The starting design is a 72-residue minibinder against the regulatory chain of aspartate carbamoyltransferase from a Candidatus Diapherotrites archaeon.

Target sequence: MNKDDIRLTPISNGTVLDHLPVGTALRIIEILGLEKAEDAVTVAINTESKSLGRKDLMFIEGKALTKEEIDKIGLIAENGTMNIIEKKEVKKKEKISLPKQASGLIKCVNPKCITNIESLPTKFTLTQNPLKAKCQYCEKTISGEEIFKAIQ

Starting binder: MKKRYLKIIILMDEEELEEFLKKNGFKAVLKPRKDGKYQLELEKDGKKYEFEFSVWSDDKRLIITLEKNKKD

A model of the two together, with the target as the first chain:
């Protein structure tokens, strides 16, 4: 294996997302618009993981994630690890967790919901095992792929 | 000069890759380039993504590198 063709070197400043379920890195690229990022983005899909067997791993140069972006990622990659990198060092390591409530993160799928009619911020109650999101306004419930497709 | 790229490294055998792309809703087309390399065109939901494509193999799997550079 030629290591020059596979460069997973530490970044100088930015964010490393580790312990992602396989396939979630592609969803994160989409959610964060990383195909248009101003700095380098490197993703390794289906690499080995002691805890998961296989995982995705992302190196995002020059980007600190906002609270909203972290919460969006938590909807699809709970239990992932976020490493904040500054001056080529891990300055902070946090587990990505599911928020108790998703405010303004998920569009309601009910076109008659008041949040769609009056452009109000959405509010969803989140439950796990399995992951479900219930609209606090119209009580519609979505799960799985529906949640990913509704992230805004 | 600051480099802007998206590099995706996939560690799968050929069968795993086909299933992975299908599950994620991607259609894939390999196009040969004149320099002997390949360009991979991926399409999902009407959007097209074009990557420089290279393949390396070890004993058990393919290591597939997709790279998209923005202008220098």
């Amino acid at each position: 294996m030629n290591k020059d063709d596979i460069r997973l070197t530490p970044i100088s400043n930015g964010t490393v997302l580790d312990h992602l379920p396989v396939g979630t890195a592609l969803r994160i690229i989409e959610i964060l618009g990383l195909e248009k990022a101003e700095d380098a983005v490197t993703v390794a899909i289906n690499t080995e993981s002691k805890s998961l067997g296989r995982k995705d791993l992302m190196f995002i140069e020059g980007k600190a994630l906002t609270k909203e972006e972290i919460d969006k990622i938590g909807l699809i990659a709970e239990n992932g690890t976020m490493n904040i990198i500054e001056k080529k060092e891990v300055k902070k390591k946090e587990k990505i967790s599911l928020p108790k409530q998703a405010s303004g993160l998920i569009k309601c799928v009910n076109p008659k919901c008041i949040t769609n009619i009056e452009s109000l911020p959405t509010k969803f109650t989140l439950t796990q095992n399995p992951l479900k999101a219930k609209c606090q306004y119209c009580e519609k419930t979505i799960s799985g792929e529906e949640i990913f497709k509704a992230i805004q | 000069m600051k480099k802007r790229y998206l590099k995706i490294i996939i560690l799968m055998d050929e069968e795993e890759l086909e299933e992975f792309l299908k599950k994620n809703g991607f259609k894939a087309v390999l196009k040969p380039r004149k320099d002997g390399k390949y360009q991979l065109e991926l399409e999902k939901d009407g959007k097209k993504y074009e990557f420089e494509f290279s393949v390396w193999s070890d004993d058990k799997r393919l290591i597939i590198t997709l790279e998209k550079n923005k202008k220098d």

All structures here are predictions, and every change in binding is a computational model's estimate, not a measurement.

The binder's first strand lies alongside a target strand, with backbone hydrogen bonds running from Y5, K7, I9 and L11 to the target's V41, V43, I45 and N46. Binder L6, I8, I10, F20 and F26 cover a hydrophobic patch formed by target L26, I29, V41 and I45. At the edges, binder K2 and K44 form salt bridges with target D39 and E30. Each step makes substitutions in the parent sequence, the best design so far.

## Step 1: W56Y and L66Y

Together, W56Y and L66Y are expected to hurt binding. Neither binder position has a lasting contact in the parent, and the only addition is Y56 against target M1. The contacts do not explain the setback, and the parent stays.

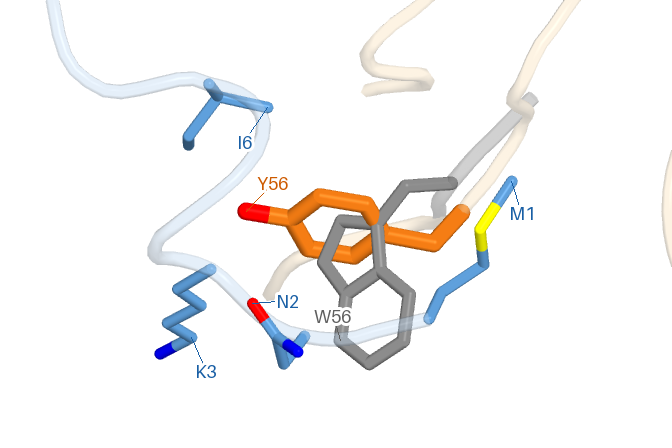
W56Y near target M1 and I6, with the old side chain gray, the new one orange and target residues blue. Here and below, any dashes link polar atoms that lie close in one sampled model; only those that persist from model to model count as bonds in the text.

## Step 2: F20L and W56Y

Pairing F20L with W56Y is expected to help. In the binder's helix, L20 keeps phenylalanine's contacts with target L26 and I45 but leaves G23, while Y56 stays off the target. Binder I8 now reaches target I29 and V43, and binder N24 hydrogen-bonds to target R27. The smaller leucine may let the hydrophobic surfaces settle together, though its effect is not isolated. Both substitutions enter the parent sequence.

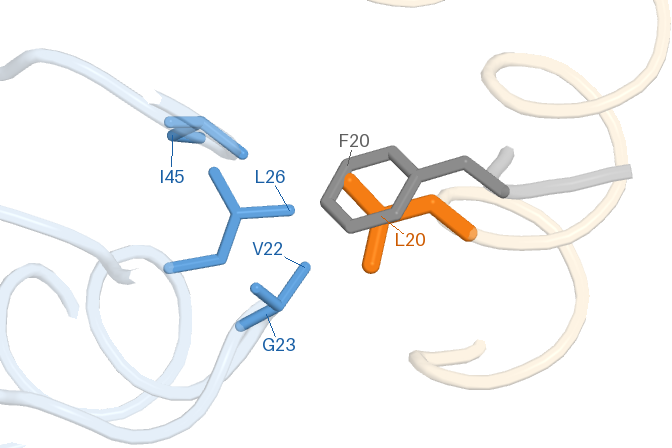
F20L beside target G23, L26 and I45.

## Step 3: Y5K and N24Y

Y5K with N24Y is expected to hurt. Binder K5 keeps the backbone bond to target V41 but loses the ring's contact with A40. Y24 trades a hydrogen bond to target R27 for contact with G23 and R27, and binder L20 slips off target I45. Either substitution could be responsible, and neither is kept.

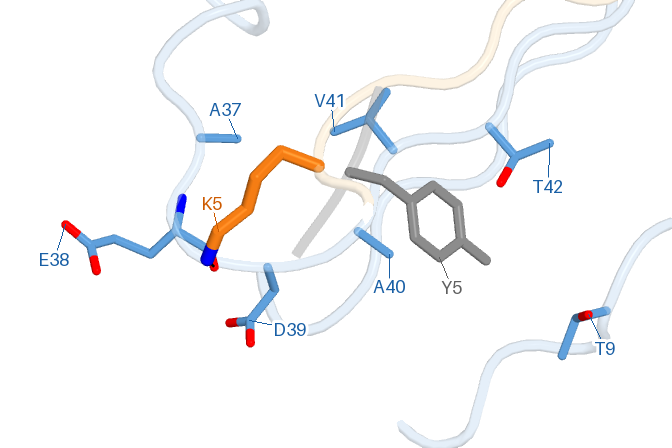
Y5K near target A40 and V41.

## Step 4: I9Y and Y49K

The model expects I9Y and Y49K to hurt considerably. Binder Y9 preserves the strand pairing and extends from target I6 to L8 and T42, but K49 only grazes target E35, against which the tyrosine rested. An opposite charge may be a poor replacement for that broad ring. The pair is dropped.

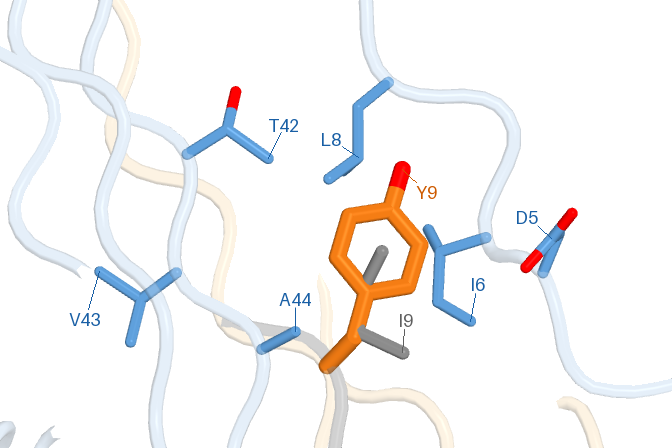
I9Y among target I6, L8 and T42.

## Step 5: K44E and K60Y

K44E plus K60Y is expected to hurt badly. The model cannot place this binder reliably, so its contacts are unknown. In the parent, K60 makes no lasting contact, while K44 forms a salt bridge with target E30. Glutamate would turn that attraction into repulsion, a plausible cause. The parent stands.

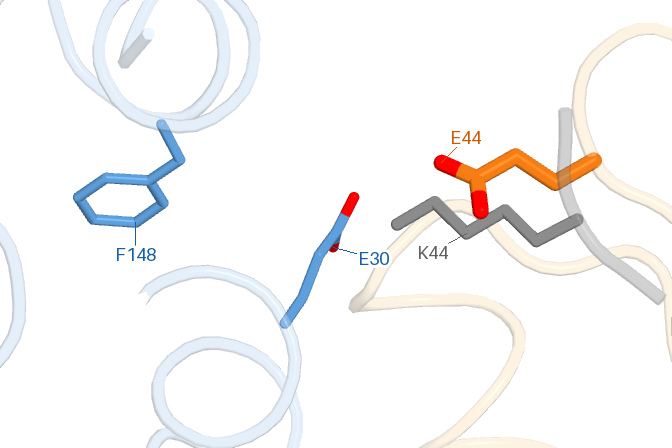
K44E with target E30 and F148.

## Step 6: L11Y and R61N

Little change is expected from L11Y and R61N. Binder Y11 retains its backbone bonds and lies against target I6, N46 and T47, while N61 removes a positive charge near target R54. Both look favorable, but they bring no predicted net gain and are not adopted.

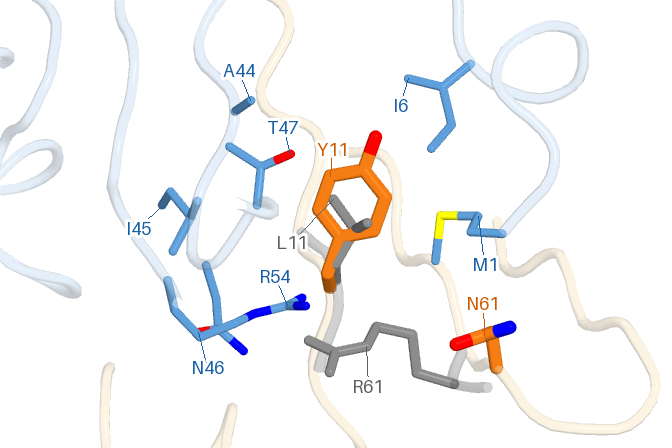
L11Y and R61N near target I6, N46, T47 and R54.

## Step 7: Y5L and K7A

Combining Y5L and K7A is expected to hurt. The backbone bonds to target V41 and V43 survive, and binder L5 loses contact with target A40. Alanine generally suits a strand less well than lysine, so the cost may lie in the strand's stability. The parent is unchanged.

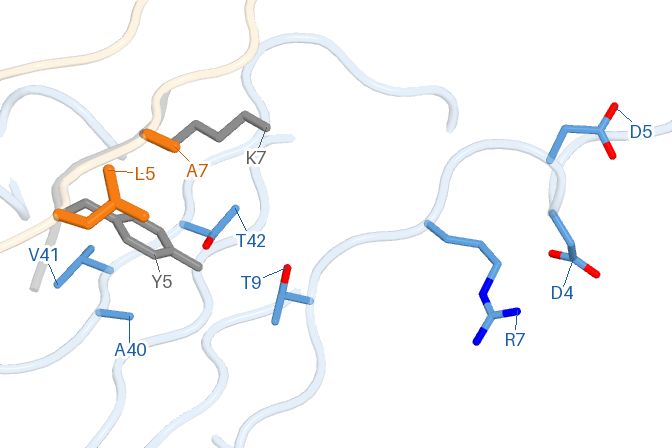
Y5L and K7A near target A40, V41 and T42.

## Step 8: Y5F and F26W

Y5F and F26W are also expected to hurt. Binder F5 reproduces the tyrosine's contacts, and W26 gains a hydrogen bond and closer contact with target E30. Nothing in these contacts accounts for the result, and both are discarded.

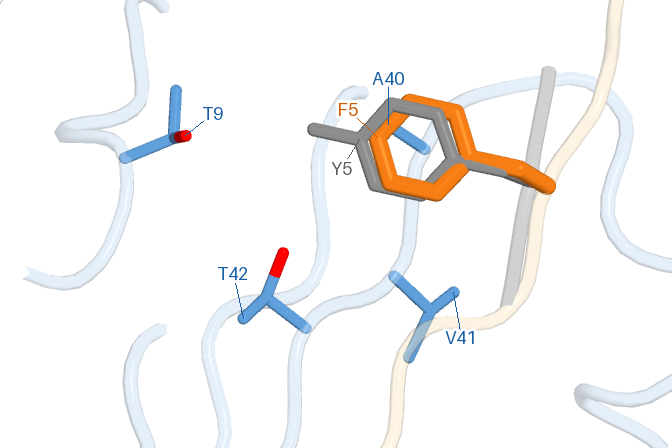
Y5F beside target A40 and V41.

## Step 9: L20Y and K70L

With L20Y and K70L, binding is expected to suffer. Binder Y20 covers target G23, L26 and I45, as the original phenylalanine did. L70 settles against target E35 and A37, which lysine only brushed. Since step 2 improved with the loss of a ring at position 20, its return is the likelier problem. Neither is retained.

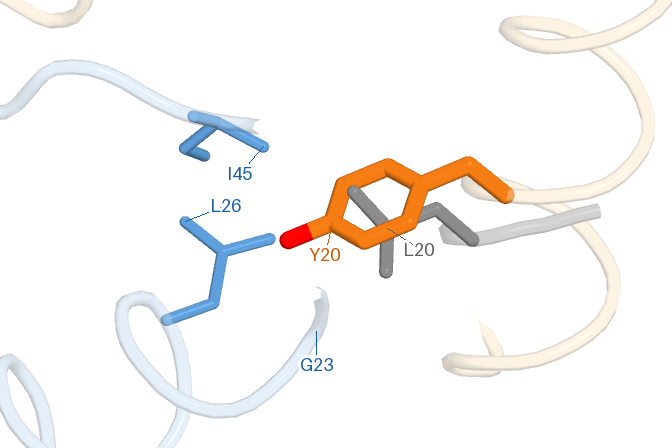
L20Y against target G23, L26 and I45.

## Step 10: K2A and L11E

K2A with L11E is expected to make little difference. Binder A2 gives up the salt bridge to target D39, while E11 gains one to target R54 and a hydrogen bond to T47. The effects may cancel, or these peripheral charges may matter little. The parent remains.

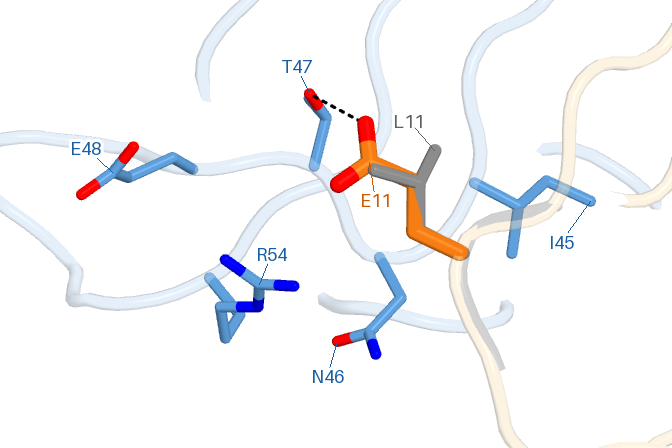
L11E near target T47 and R54.

## Step 11: L6M and L21K

The prediction for L6M and L21K is that they hurt severely. No dependable bound arrangement emerges. In the parent, binder L6 nestles among target I29, E35 and V41, and L21 lies at the fringe of target L26. Flexible methionine may fit less well, or lysine may disturb the binder's hydrophobic packing. Both leucines stay.

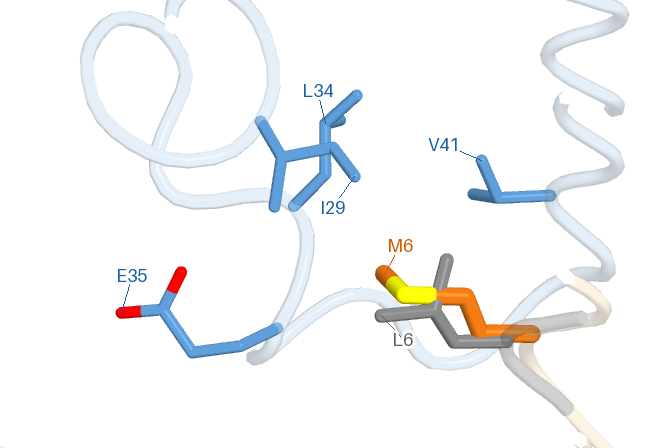
L6M among target I29, L34, E35 and V41.

## Step 12: L11M and K44F

L11M and K44F are expected to hurt greatly. Binder M11 keeps its backbone bonds and adds contact with target N46. F44 rests against target R27 and E30 but cannot form a salt bridge. As in step 5, E30 loses a complementary partner, which may explain the decline. The pair is set aside.

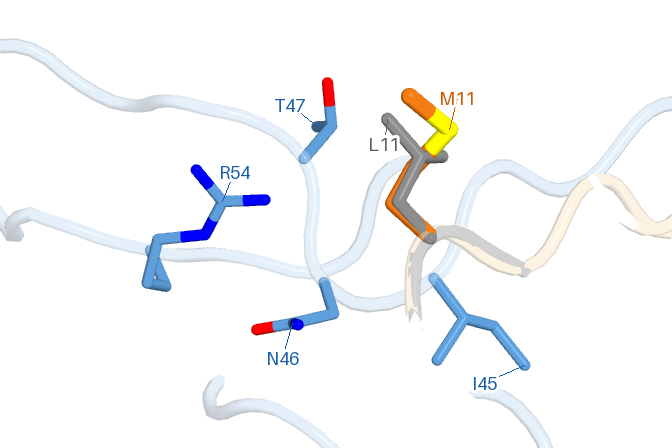
L11M near target N46 and T47.

## Step 13: I9F and K44H

I9F and K44H are expected to leave binding about level. Binder H44 hydrogen-bonds to target E30, suggesting that a donor can stand in for the salt bridge. F9 reaches the same target residues as Y9 in step 4, which shifts suspicion there toward Y49K without proving it. The parent is kept.

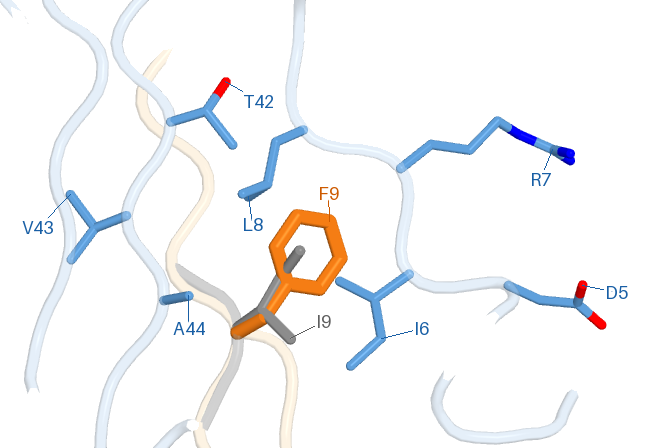
I9F among target I6, L8 and T42.

## Step 14: R61L and K70E

R61L together with K70E is expected to hurt substantially. Binder L61 escapes the like charge of target R54 and touches I6. E70 has no lasting contact, and binder Y49 loses target E35. Repulsion between E70 and this acidic target loop is a reasonable explanation. Neither goes forward.

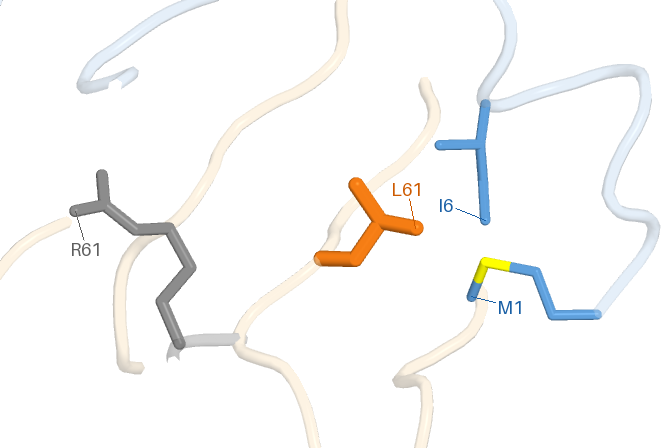
R61L near target M1 and I6, with the old binder laid onto the new pose.

## Step 15: Y5K and K70L

The combination of Y5K and K70L is expected to help. Binder L70 lies against target E35 and A37. K5 keeps its backbone bond to target V41 while leaving A40, and binder R4 gains contact with target D39. Leucine may supply a better surface for the loop, and lysine may suit its acidity. Each appeared earlier in an unfavorable pair, which points toward N24Y and L20Y as the liabilities there. Both join the parent sequence.

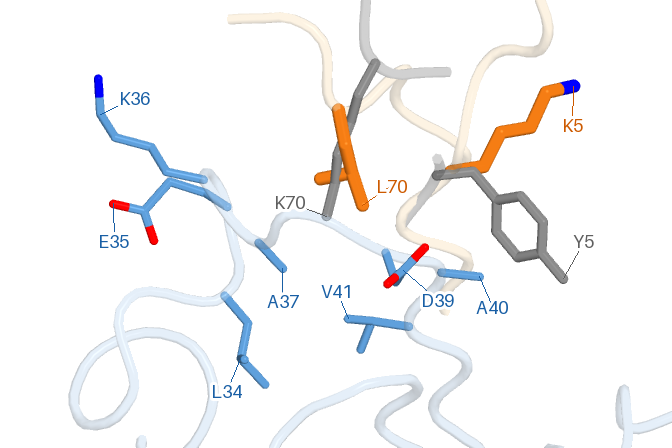
K70L and Y5K near target E35, A37, A40 and V41.

## Step 16: L11Q and L66Y

L11Q with L66Y is expected to hurt sharply. Binder Q11 adds a hydrogen bond to target T47, Y66 stays clear of the target, and L20 loses target I45. L66Y also featured in step 1, so it may disrupt the binder's own fold. The parent holds.

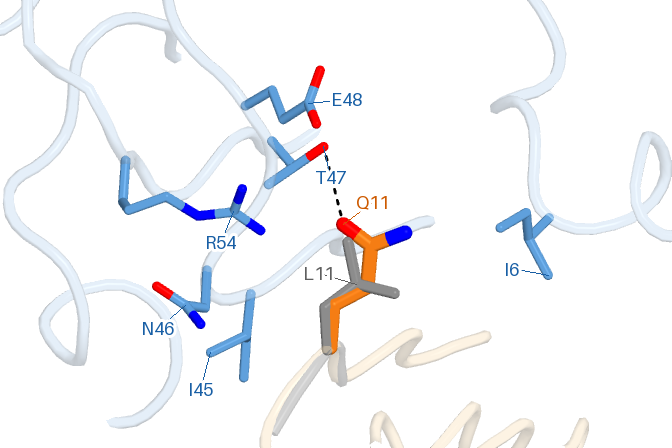
L11Q near target N46 and T47.

## Step 17: V29I and D35K

No appreciable change is expected with V29I and D35K. Neither binder position engages the target before or after, which fits the neutral result. They are not carried forward.

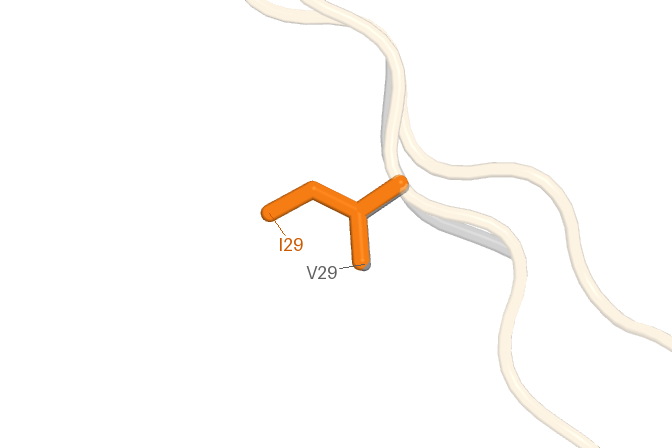
V29I, with no target residue close enough to be drawn.

## Step 18: N24Y and I63V

N24Y and I63V are expected to hurt. In this parent, binder N24 hydrogen-bonds to the backbone of target G23 and touches L26 and F148. Tyrosine exchanges these for contact with G23 and R27, while binder V63 reaches target I6. Echoing step 3, binder L20 leaves target I45, suggesting that the ring displaces the helix. Both are rejected.

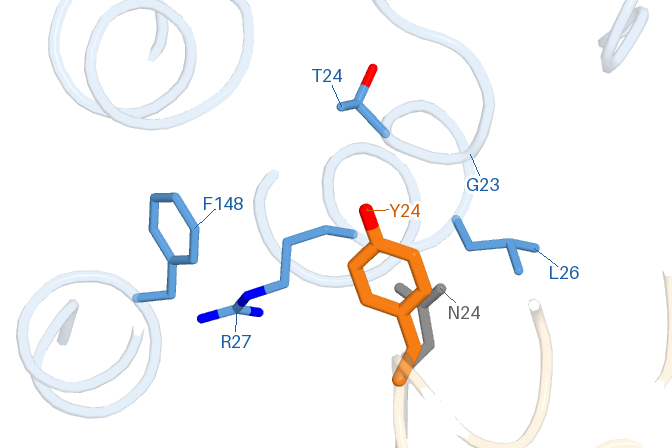
N24Y among target G23, L26, R27 and F148.

## Step 19: K5Y and F26Y

The model expects K5Y and F26Y to hurt. Binder Y5 regains target A40 and hydrogen-bonds to T9. Y26 hydrogen-bonds to target E30 but loses phenylalanine's packing against L26 and E30. As in step 8, a new hydrogen bond from position 26 accompanies a poorer prediction, though position 5 changes too. The parent is retained.

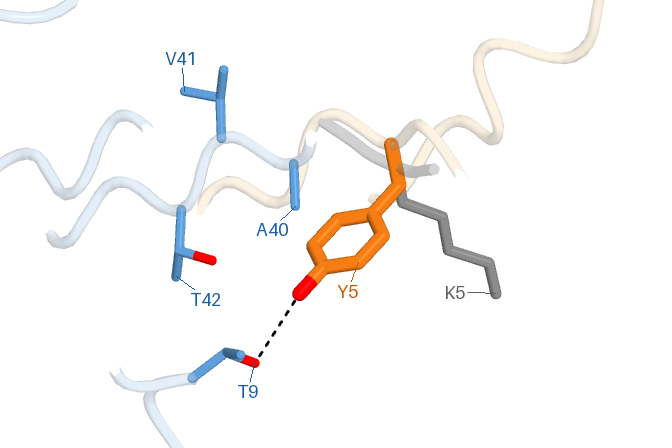
K5Y near target T9, A40 and V41.

## The final design

The best design comes from step 15 and carries Y5K, F20L, W56Y and K70L. It is predicted to bind far better than the start, with a confidently modelled interface.

Final binder: MKKRKLKIIILMDEEELEELLKKNGFKAVLKPRKDGKYQLELEKDGKKYEFEFSVYSDDKRLIITLEKNLKD

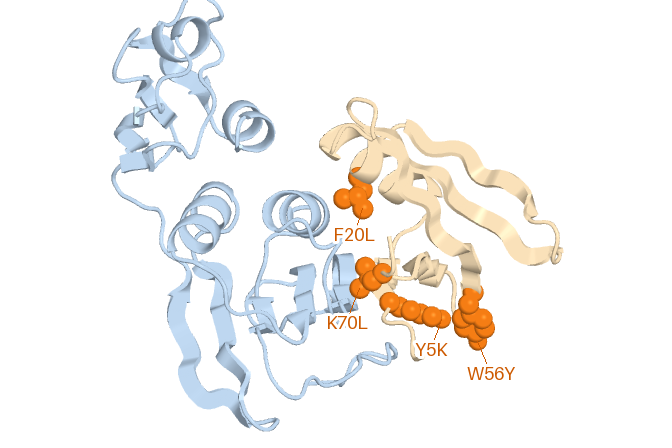
The final complex, with the target pale blue, the binder pale orange and side chains that differ from the start as orange spheres.

## What this target wants

The predictions favor a binder strand that pairs with target V41 to N46 through positions 5, 7, 9 and 11, with hydrophobic L6, I8 and I10 covering target I29, V41, V43 and I45. Against the target helix, they favor leucine at binder position 20, a small polar asparagine at 24 and phenylalanine at 26. Target E30 appears to need a positive charge or hydrogen-bond donor at binder position 44. Along the target's acidic loop, binder K5, Y49 and L70 form the preferred combination.

The predictions argue against acidic residues at binder positions 44 and 70, phenylalanine at 44, tyrosine at 20, 24 or 66, and replacing L6 and L21 together. Extra contacts at positions 9 and 11 bring no predicted gain in the pairs tried. Because substitutions always come in pairs, these preferences for individual positions remain inferences.